User: The target is the tRNA-binding domain of the Corynebacterium glutamicum phenylalanine--tRNA ligase beta subunit.

Target sequence: PETTGPLVFGRVETIEELTEFKKPIRHCHVNVGDANGTGELQSIVCGARNFKEGDTVVVSLPGAVLPGDFAISARETYGRMSAGMICSASELGLADKQNSGIITLDPSYGEPGEDAR

Starting minibinder: HPMTDEELDEWAFEVVEALENGRDADAVMRRAFREYDIDREDVRHQYMIHSQSLSGEDRERFREIMLRYLAQ

Predicted complex (target, then binder):
Amino acid sequence: PETTGPLVFGRVETIEELTEFKKPIRHCHVNVGDANGTGELQSIVCGARNFKEGDTVVVSLPGAVLPGDFAISARETYGRMSAGMICSASELGLADKQNSGIITLDPSYGEPGEDAR
Amino acid sequence: HPMTDEELDEWAFEVVEALENGRDADAVMRRAFREYDIDREDVRHQYMIHSQSLSGEDRERFREIMLRYLAQ
Repeated sequence: PETTGPLVFGRVETIEELTEFKKPIRHCHVNVGDANGTGELQSIVCGARNFKEGDTVVVSLPGAVLPGDFAISARETYGRMSAGMICSASELGLADKQNSGIITLDPSYGEPGEDAR
Repeated sequence: HPMTDEELDEWAFEVVEALENGRDADAVMRRAFREYDIDREDVRHQYMIHSQSLSGEDRERFREIMLRYLAQ
């Protein structure tokens, strides 16, 4: 199977830039509805810069396994909890010839927490 | 010894710079595995964070290297 476990639409609610590091690091809280089992915003640390608050994104939550047996887990890093990955096309096995950054979508693609497969 | 956030940041910078400049990112990864008590989850999360600023070719190379070291 290509992707298993929770892969859902999310809405980016807040973005905090962590400016003390050499590379871009952003701490995000993402609305994933009730897909995380709690209904709380999902804390994710991300290095992409091609998105803003309000964008609809694709989120793999802890327990997901992406193509290539890439397991998604929660871990504190850079002093923040990162409990998932905001995905790019390449992580999902989609054609991605020249892009950098993550998938961003029109809100009409789905509501936070809906299965994005 | 485990990597601190500052060491992870420096290591990630070196990997990304090597990839962007056509240099030996594998050697950077190998040195880190030799010098530190690296947690596999740290490696995954550094890829998850820092690969997303790379071009498609460099991102794929980073993924390839990362997956090789995680498969051991």

Expert: All structures and binding outcomes here are computed predictions, not experimental measurements.

User: In binder helix 3, His45 touches target Ser73 and Arg75, and Met48 lies against target Phe70 and Met85. Is H45K with M48K likely to gain or lose affinity?

Expert: It is predicted to lose a great deal. Lys45 meets target Thr77 instead, and Lys48 keeps target Met85 but leaves Phe70. Positive charge may suit neither site, though the mutations' effects aren't separated.

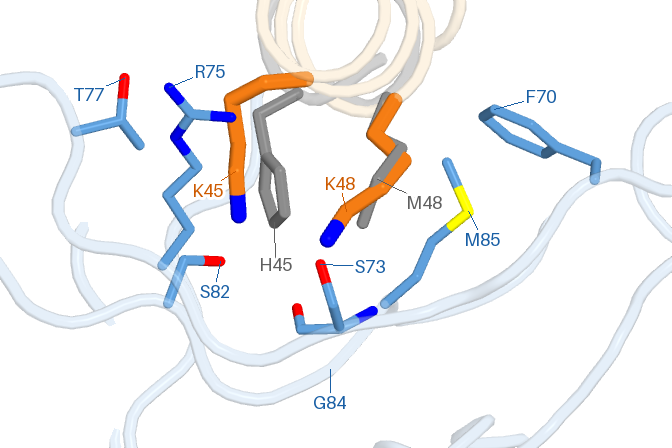
H45K and M48K (old side chains gray, new orange) with target Phe70, Ser73, Arg75 and Met85 (blue). In every panel, a dashed line is a polar contact in that particular model; the description keeps to bonds found in a majority of the models.

User: Would M48L alone, at that Phe70 and Met85 patch, outcompete the parent?

Expert: No, it would plausibly lose. Leucine also keeps target Met85 and loses Phe70, suggesting that methionine's unbranched, nonpolar reach matters.

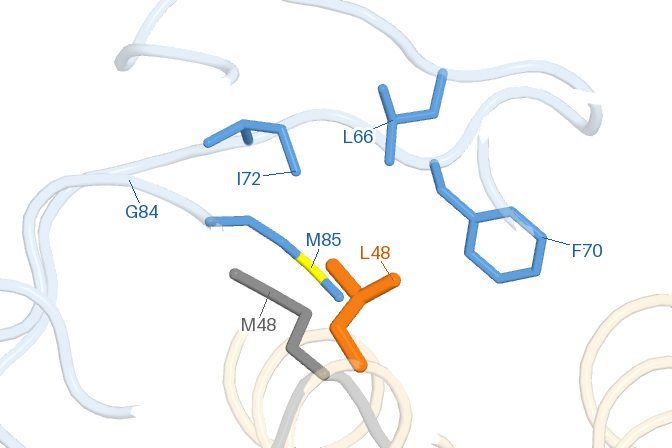
M48L with target Phe70, Ile72 and Met85.

User: Binder loop residue Ser55 grazes target Asn99. I need a candidate at least as good as the parent. Does S55N clear that bar?

Expert: Yes, it is predicted to match it. Asparagine only skims target Lys97 through Ser100, probably adding little. The parent stays.

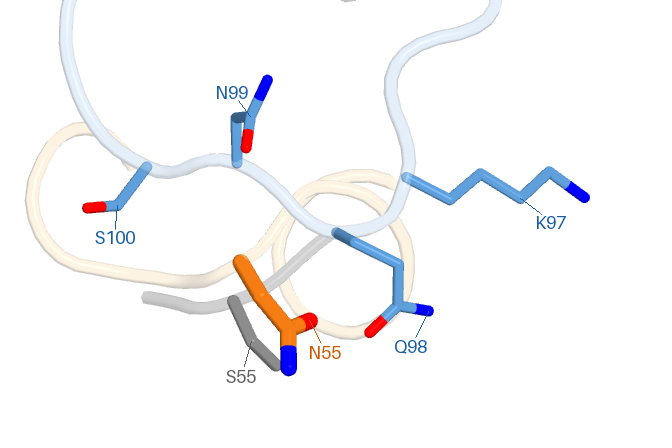
S55N with target Lys97, Gln98, Asn99 and Ser100.

User: Phe13, in binder helix 1, rests against target Lys22 and Lys23. Could F13N weaken the interaction?

Expert: Unlikely; predicted binding stays similar. Asparagine retains only target Lys23, so the ring seems dispensable. The parent is unchanged.

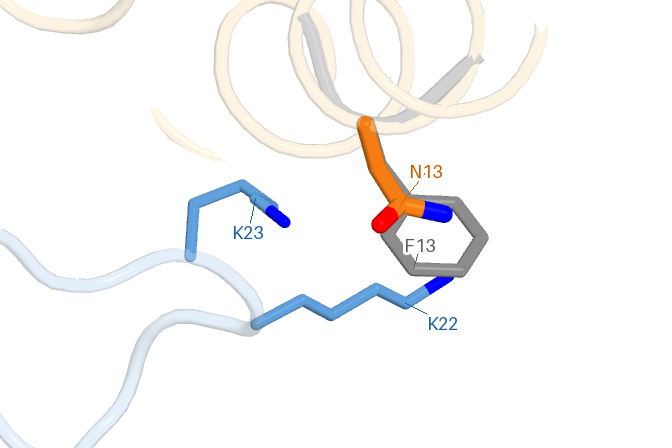
F13N with target Lys22 and Lys23.

User: Assess F13D, beside the same lysines, for a gain or loss of affinity.

Expert: A gain is predicted, and this candidate becomes the parent. Aspartate touches target Lys23 just as the similarly sized asparagine does, so its negative charge probably makes the difference.

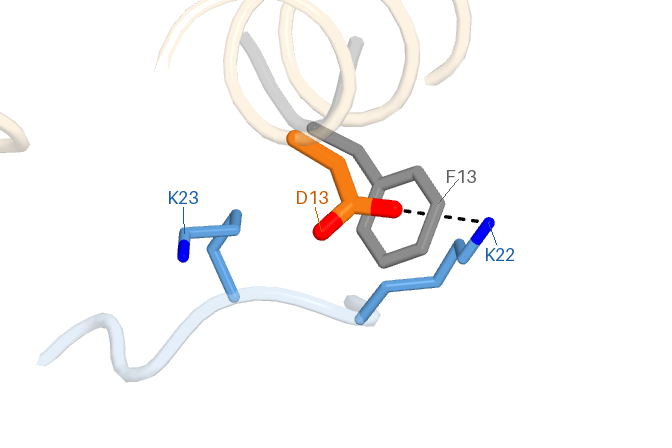
F13D with target Lys22 and Lys23.

User: Gln46, in binder helix 3, hydrogen-bonds to target Thr77 and Tyr78. Would Q46R outcompete the new parent?

Expert: No, it is expected to lose. Arginine touches both but bonds only to Tyr78, while binder Asp5 loses its hold on that tyrosine. The longer, charged side chain may unsettle its neighbours.

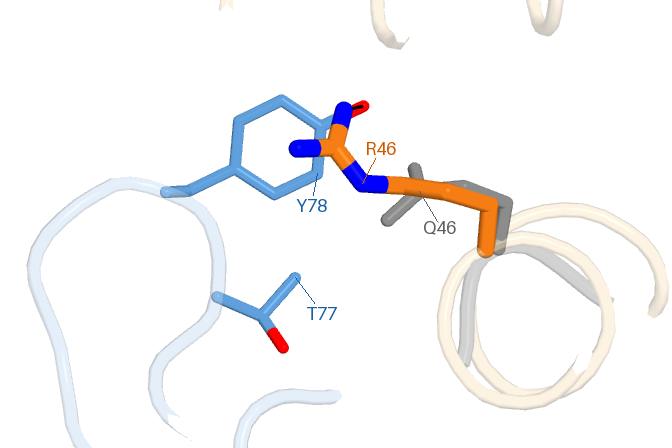
Q46R with target Thr77 and Tyr78.

User: In the same helix, Glu41 bonds to target Ser73 and touches Arg75. Does E41H with Q46Y at least equal the parent?

Expert: Yes, it is modelled as level, so the parent stays. His41 makes little contact, while Tyr46 lies against target Thr77 and Tyr78. New salt bridges, from binder Asp5 and Asp9 to target Arg75 and Lys23 respectively, may offset the lost hydrogen bonds.

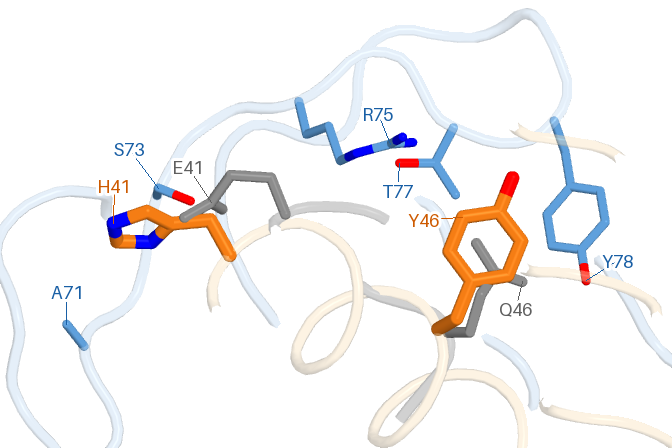
E41H and Q46Y with target Ser73, Arg75, Thr77 and Tyr78.

User: Val16, in binder helix 1, touches target Lys23. Could V16W weaken binding?

Expert: Yes, weakening is predicted. Tryptophan keeps that contact, but binder Gln46 and Gln52 lose hydrogen bonds to target Thr77 and Gly47. Its bulk may shift the interface, although other contacts form.

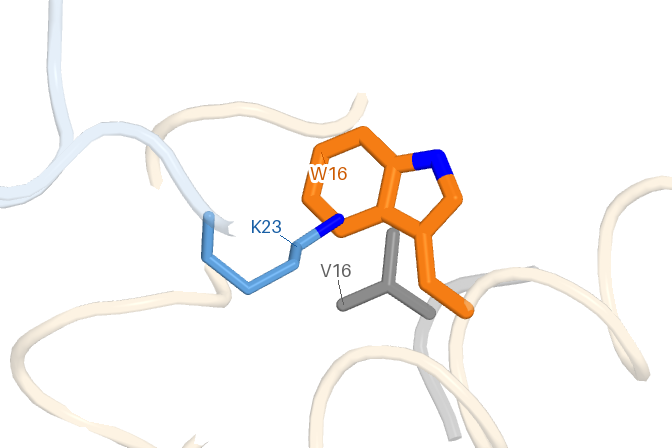
V16W with target Lys23.

User: Asp5, early in binder helix 1, touches target Phe21 and bonds to the backbone of target Tyr78 and Gly79. Is D5T likely to gain or lose affinity?

Expert: A large loss is predicted. Threonine merely brushes target Glu76, and binder Leu8 and Asp9 lose contacts too. Aspartate probably anchors this end of the helix.

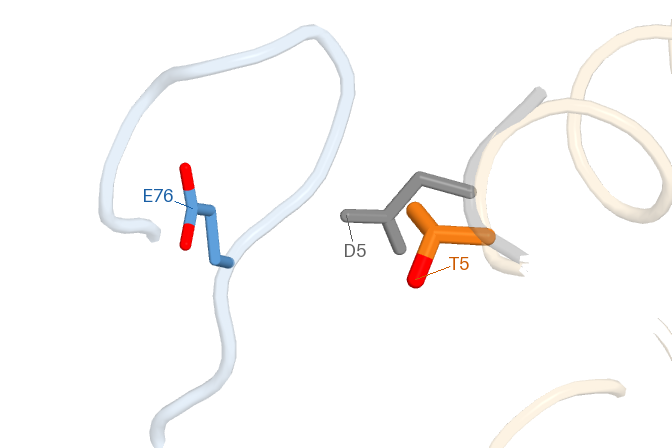
D5T with target Glu76, the old binder overlaid on the new pose.

User: Arg44 in binder helix 3 leans on target Phe70, and Arg59 in helix 4 bonds to target Ser88 and Ser90. Would R44W with R59N outcompete the parent?

Expert: No, it would plausibly lose by a wide margin. Trp44 still meets target Phe70, but Asn59 seems too short to bond to the serines. Either mutation could contribute.

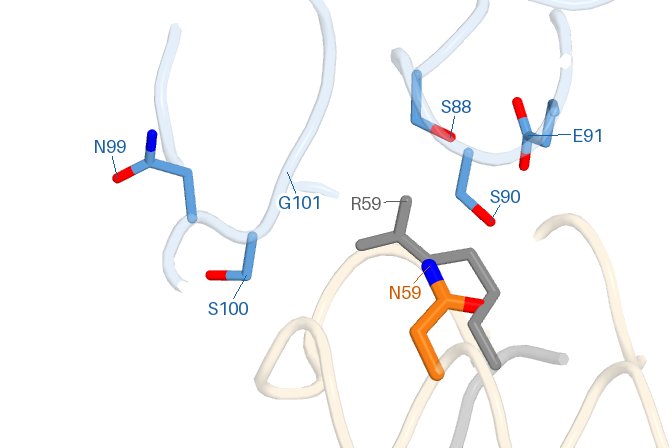
R59N with target Ser88 and Ser90.

User: Ser53, in binder helix 3, scarcely reaches target Gly47 and Ser100. Does S53E meet the parent's standard?

Expert: Yes, it is predicted to surpass it and becomes the parent. Glutamate touches target Pro24 and forms a salt bridge with Lys23, which now also pairs with binder Asp13. Complementary charge again seems the reason.

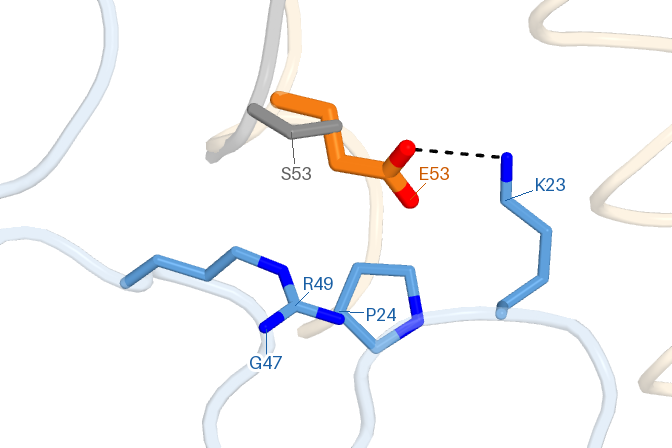
S53E with target Lys23, Pro24 and Gly47.

User: Binder Arg44 now touches target Phe70 and bonds to the Ala71 backbone. Could R44H weaken the interaction?

Expert: Yes, that is the prediction. Histidine preserves both interactions, so the contacts don't explain the loss.

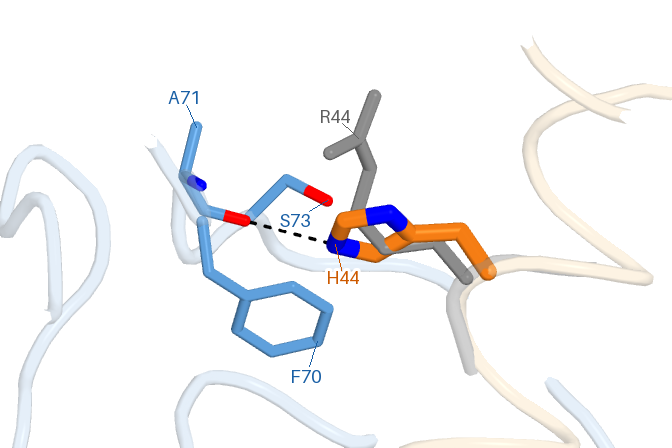
R44H with target Phe70, Ala71 and Ser73.

User: Binder Met48 nestles among target Phe70, Ile72, Gly84 and Met85, while Asp58 in binder helix 4 has no lasting contact. Assess M48Q with D58N.

Expert: Predicted affinity drops sharply. Gln48 bonds to the target's Gly84 backbone but leaves Phe70, and Asn58 stays off the interface. This echoes the other Met48 replacements, though D58N may share the blame.

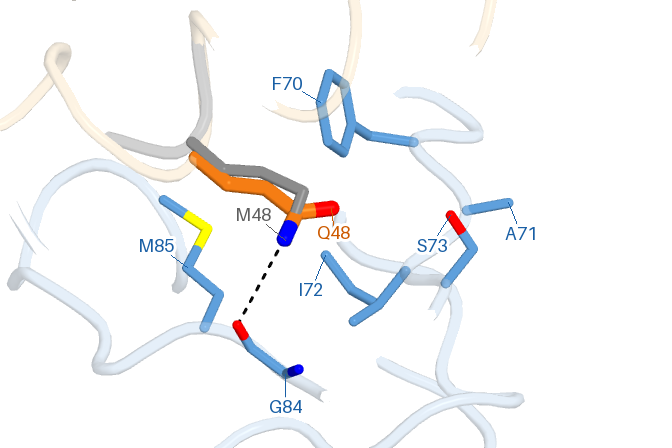
M48Q with target Phe70, Ile72, Gly84 and Met85.

User: Asp9, in binder helix 1, touches target Phe21 and bonds to the backbone of target Lys22 and Lys23. Would D9S outcompete the parent?

Expert: Plausibly not; they are modelled as evenly matched, and the parent stays. Serine keeps those backbone bonds and meets target Tyr78, so charge seems optional here.

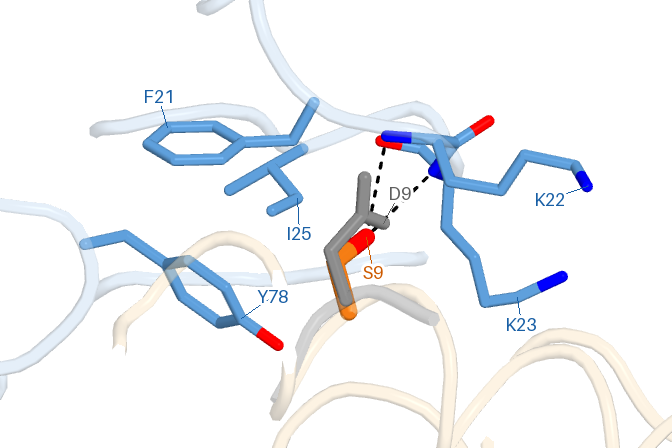
D9S with target Phe21, Lys22, Lys23 and Tyr78.

User: Tyr69, in binder helix 4, has no persistent target contact. Is Y69W at least as good as the parent?

Expert: Yes, it is expected to match the parent, without replacing it. Tryptophan also stays clear of the target, which probably explains the tie.

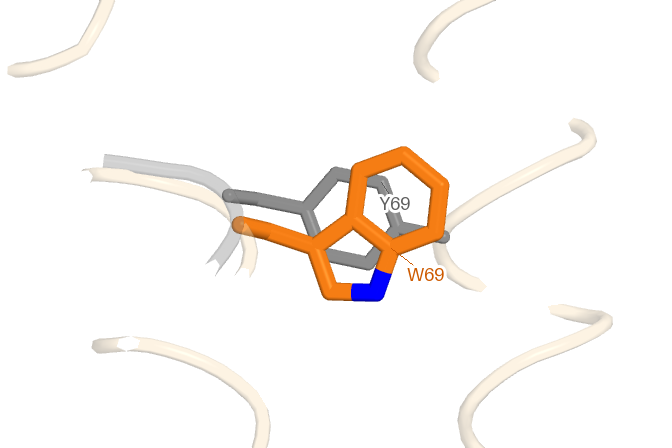
Y69W, with no target residue near enough to draw.

User: Gln52, in binder helix 3, touches target Ala48 and bonds to the backbone of target Ile86 and Gly101. Could Q52N together with D9S weaken binding?

Expert: Unlikely; predicted binding strengthens, and both mutations carry forward. Asn52 keeps those bonds, adds one to target Ser88 and touches Ile102, while Ser9 behaves as before. Since D9S alone is neutral, the shorter amide's fit probably supplies the gain, perhaps with help from Ser9.

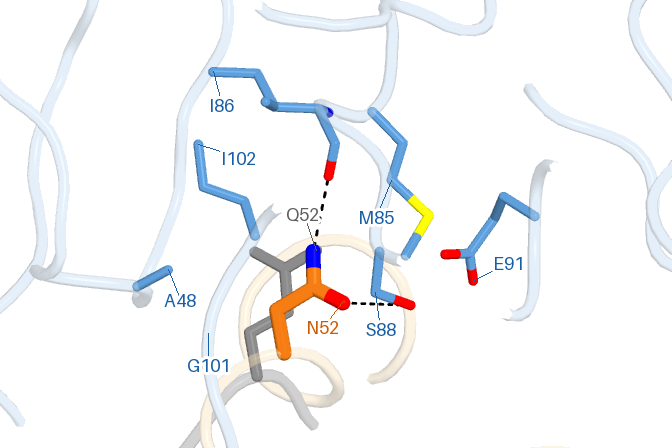
Q52N with target Ile86, Ser88, Gly101 and Ile102.

User: In this parent, Arg44 still contacts target Phe70 and Ala71. Is R44H likely to gain or lose affinity here?

Expert: It is again predicted to lose. Histidine retains both contacts, while others come and go elsewhere, leaving the cause unclear.

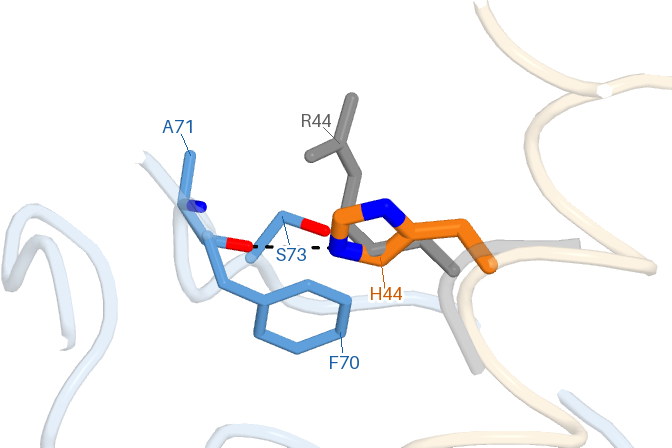
R44H with target Phe70, Ala71 and Ser73.

User: Which candidate is best overall?

Expert: The one carrying D9S, F13D, Q52N and S53E, which is predicted to bind far better than the starting design.

Its sequence: HPMTDEELSEWADEVVEALENGRDADAVMRRAFREYDIDREDVRHQYMIHSNELSGEDRERFREIMLRYLAQ

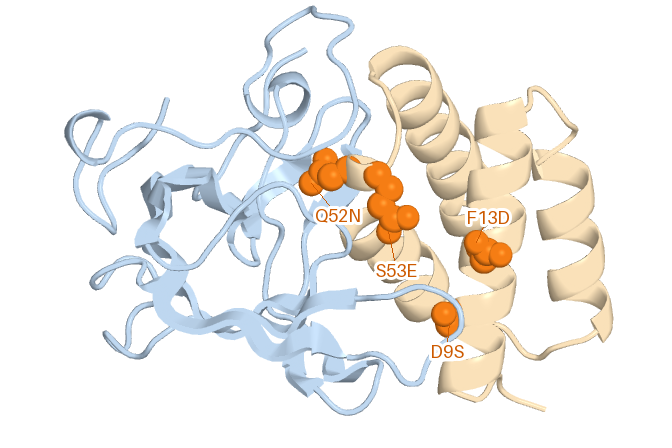
The final complex, with the target pale blue, the binder pale orange and the changed side chains as orange spheres.

User: What does this target want from a binder?

Expert: The predictions favor acidic side chains at binder positions 13 and 53, both pairing with target Lys23. They favor methionine at 48, spanning target Phe70 and Met85, and a short amide at 52 beside target Ser88, modelled together with serine at 9. Binder Asp5 and Gln46 are worth keeping near target Tyr78, as is Arg44 against target Phe70. Binder His45 and Arg59 may matter too, but the evidence comes only from paired mutations.

They disfavor leucine at binder position 48, and probably polar or charged residues there, along with threonine at 5, tryptophan at 16, histidine at 44 and arginine at 46. The mutations at 55 and 69, at or beyond the interface's edge, make little predicted difference.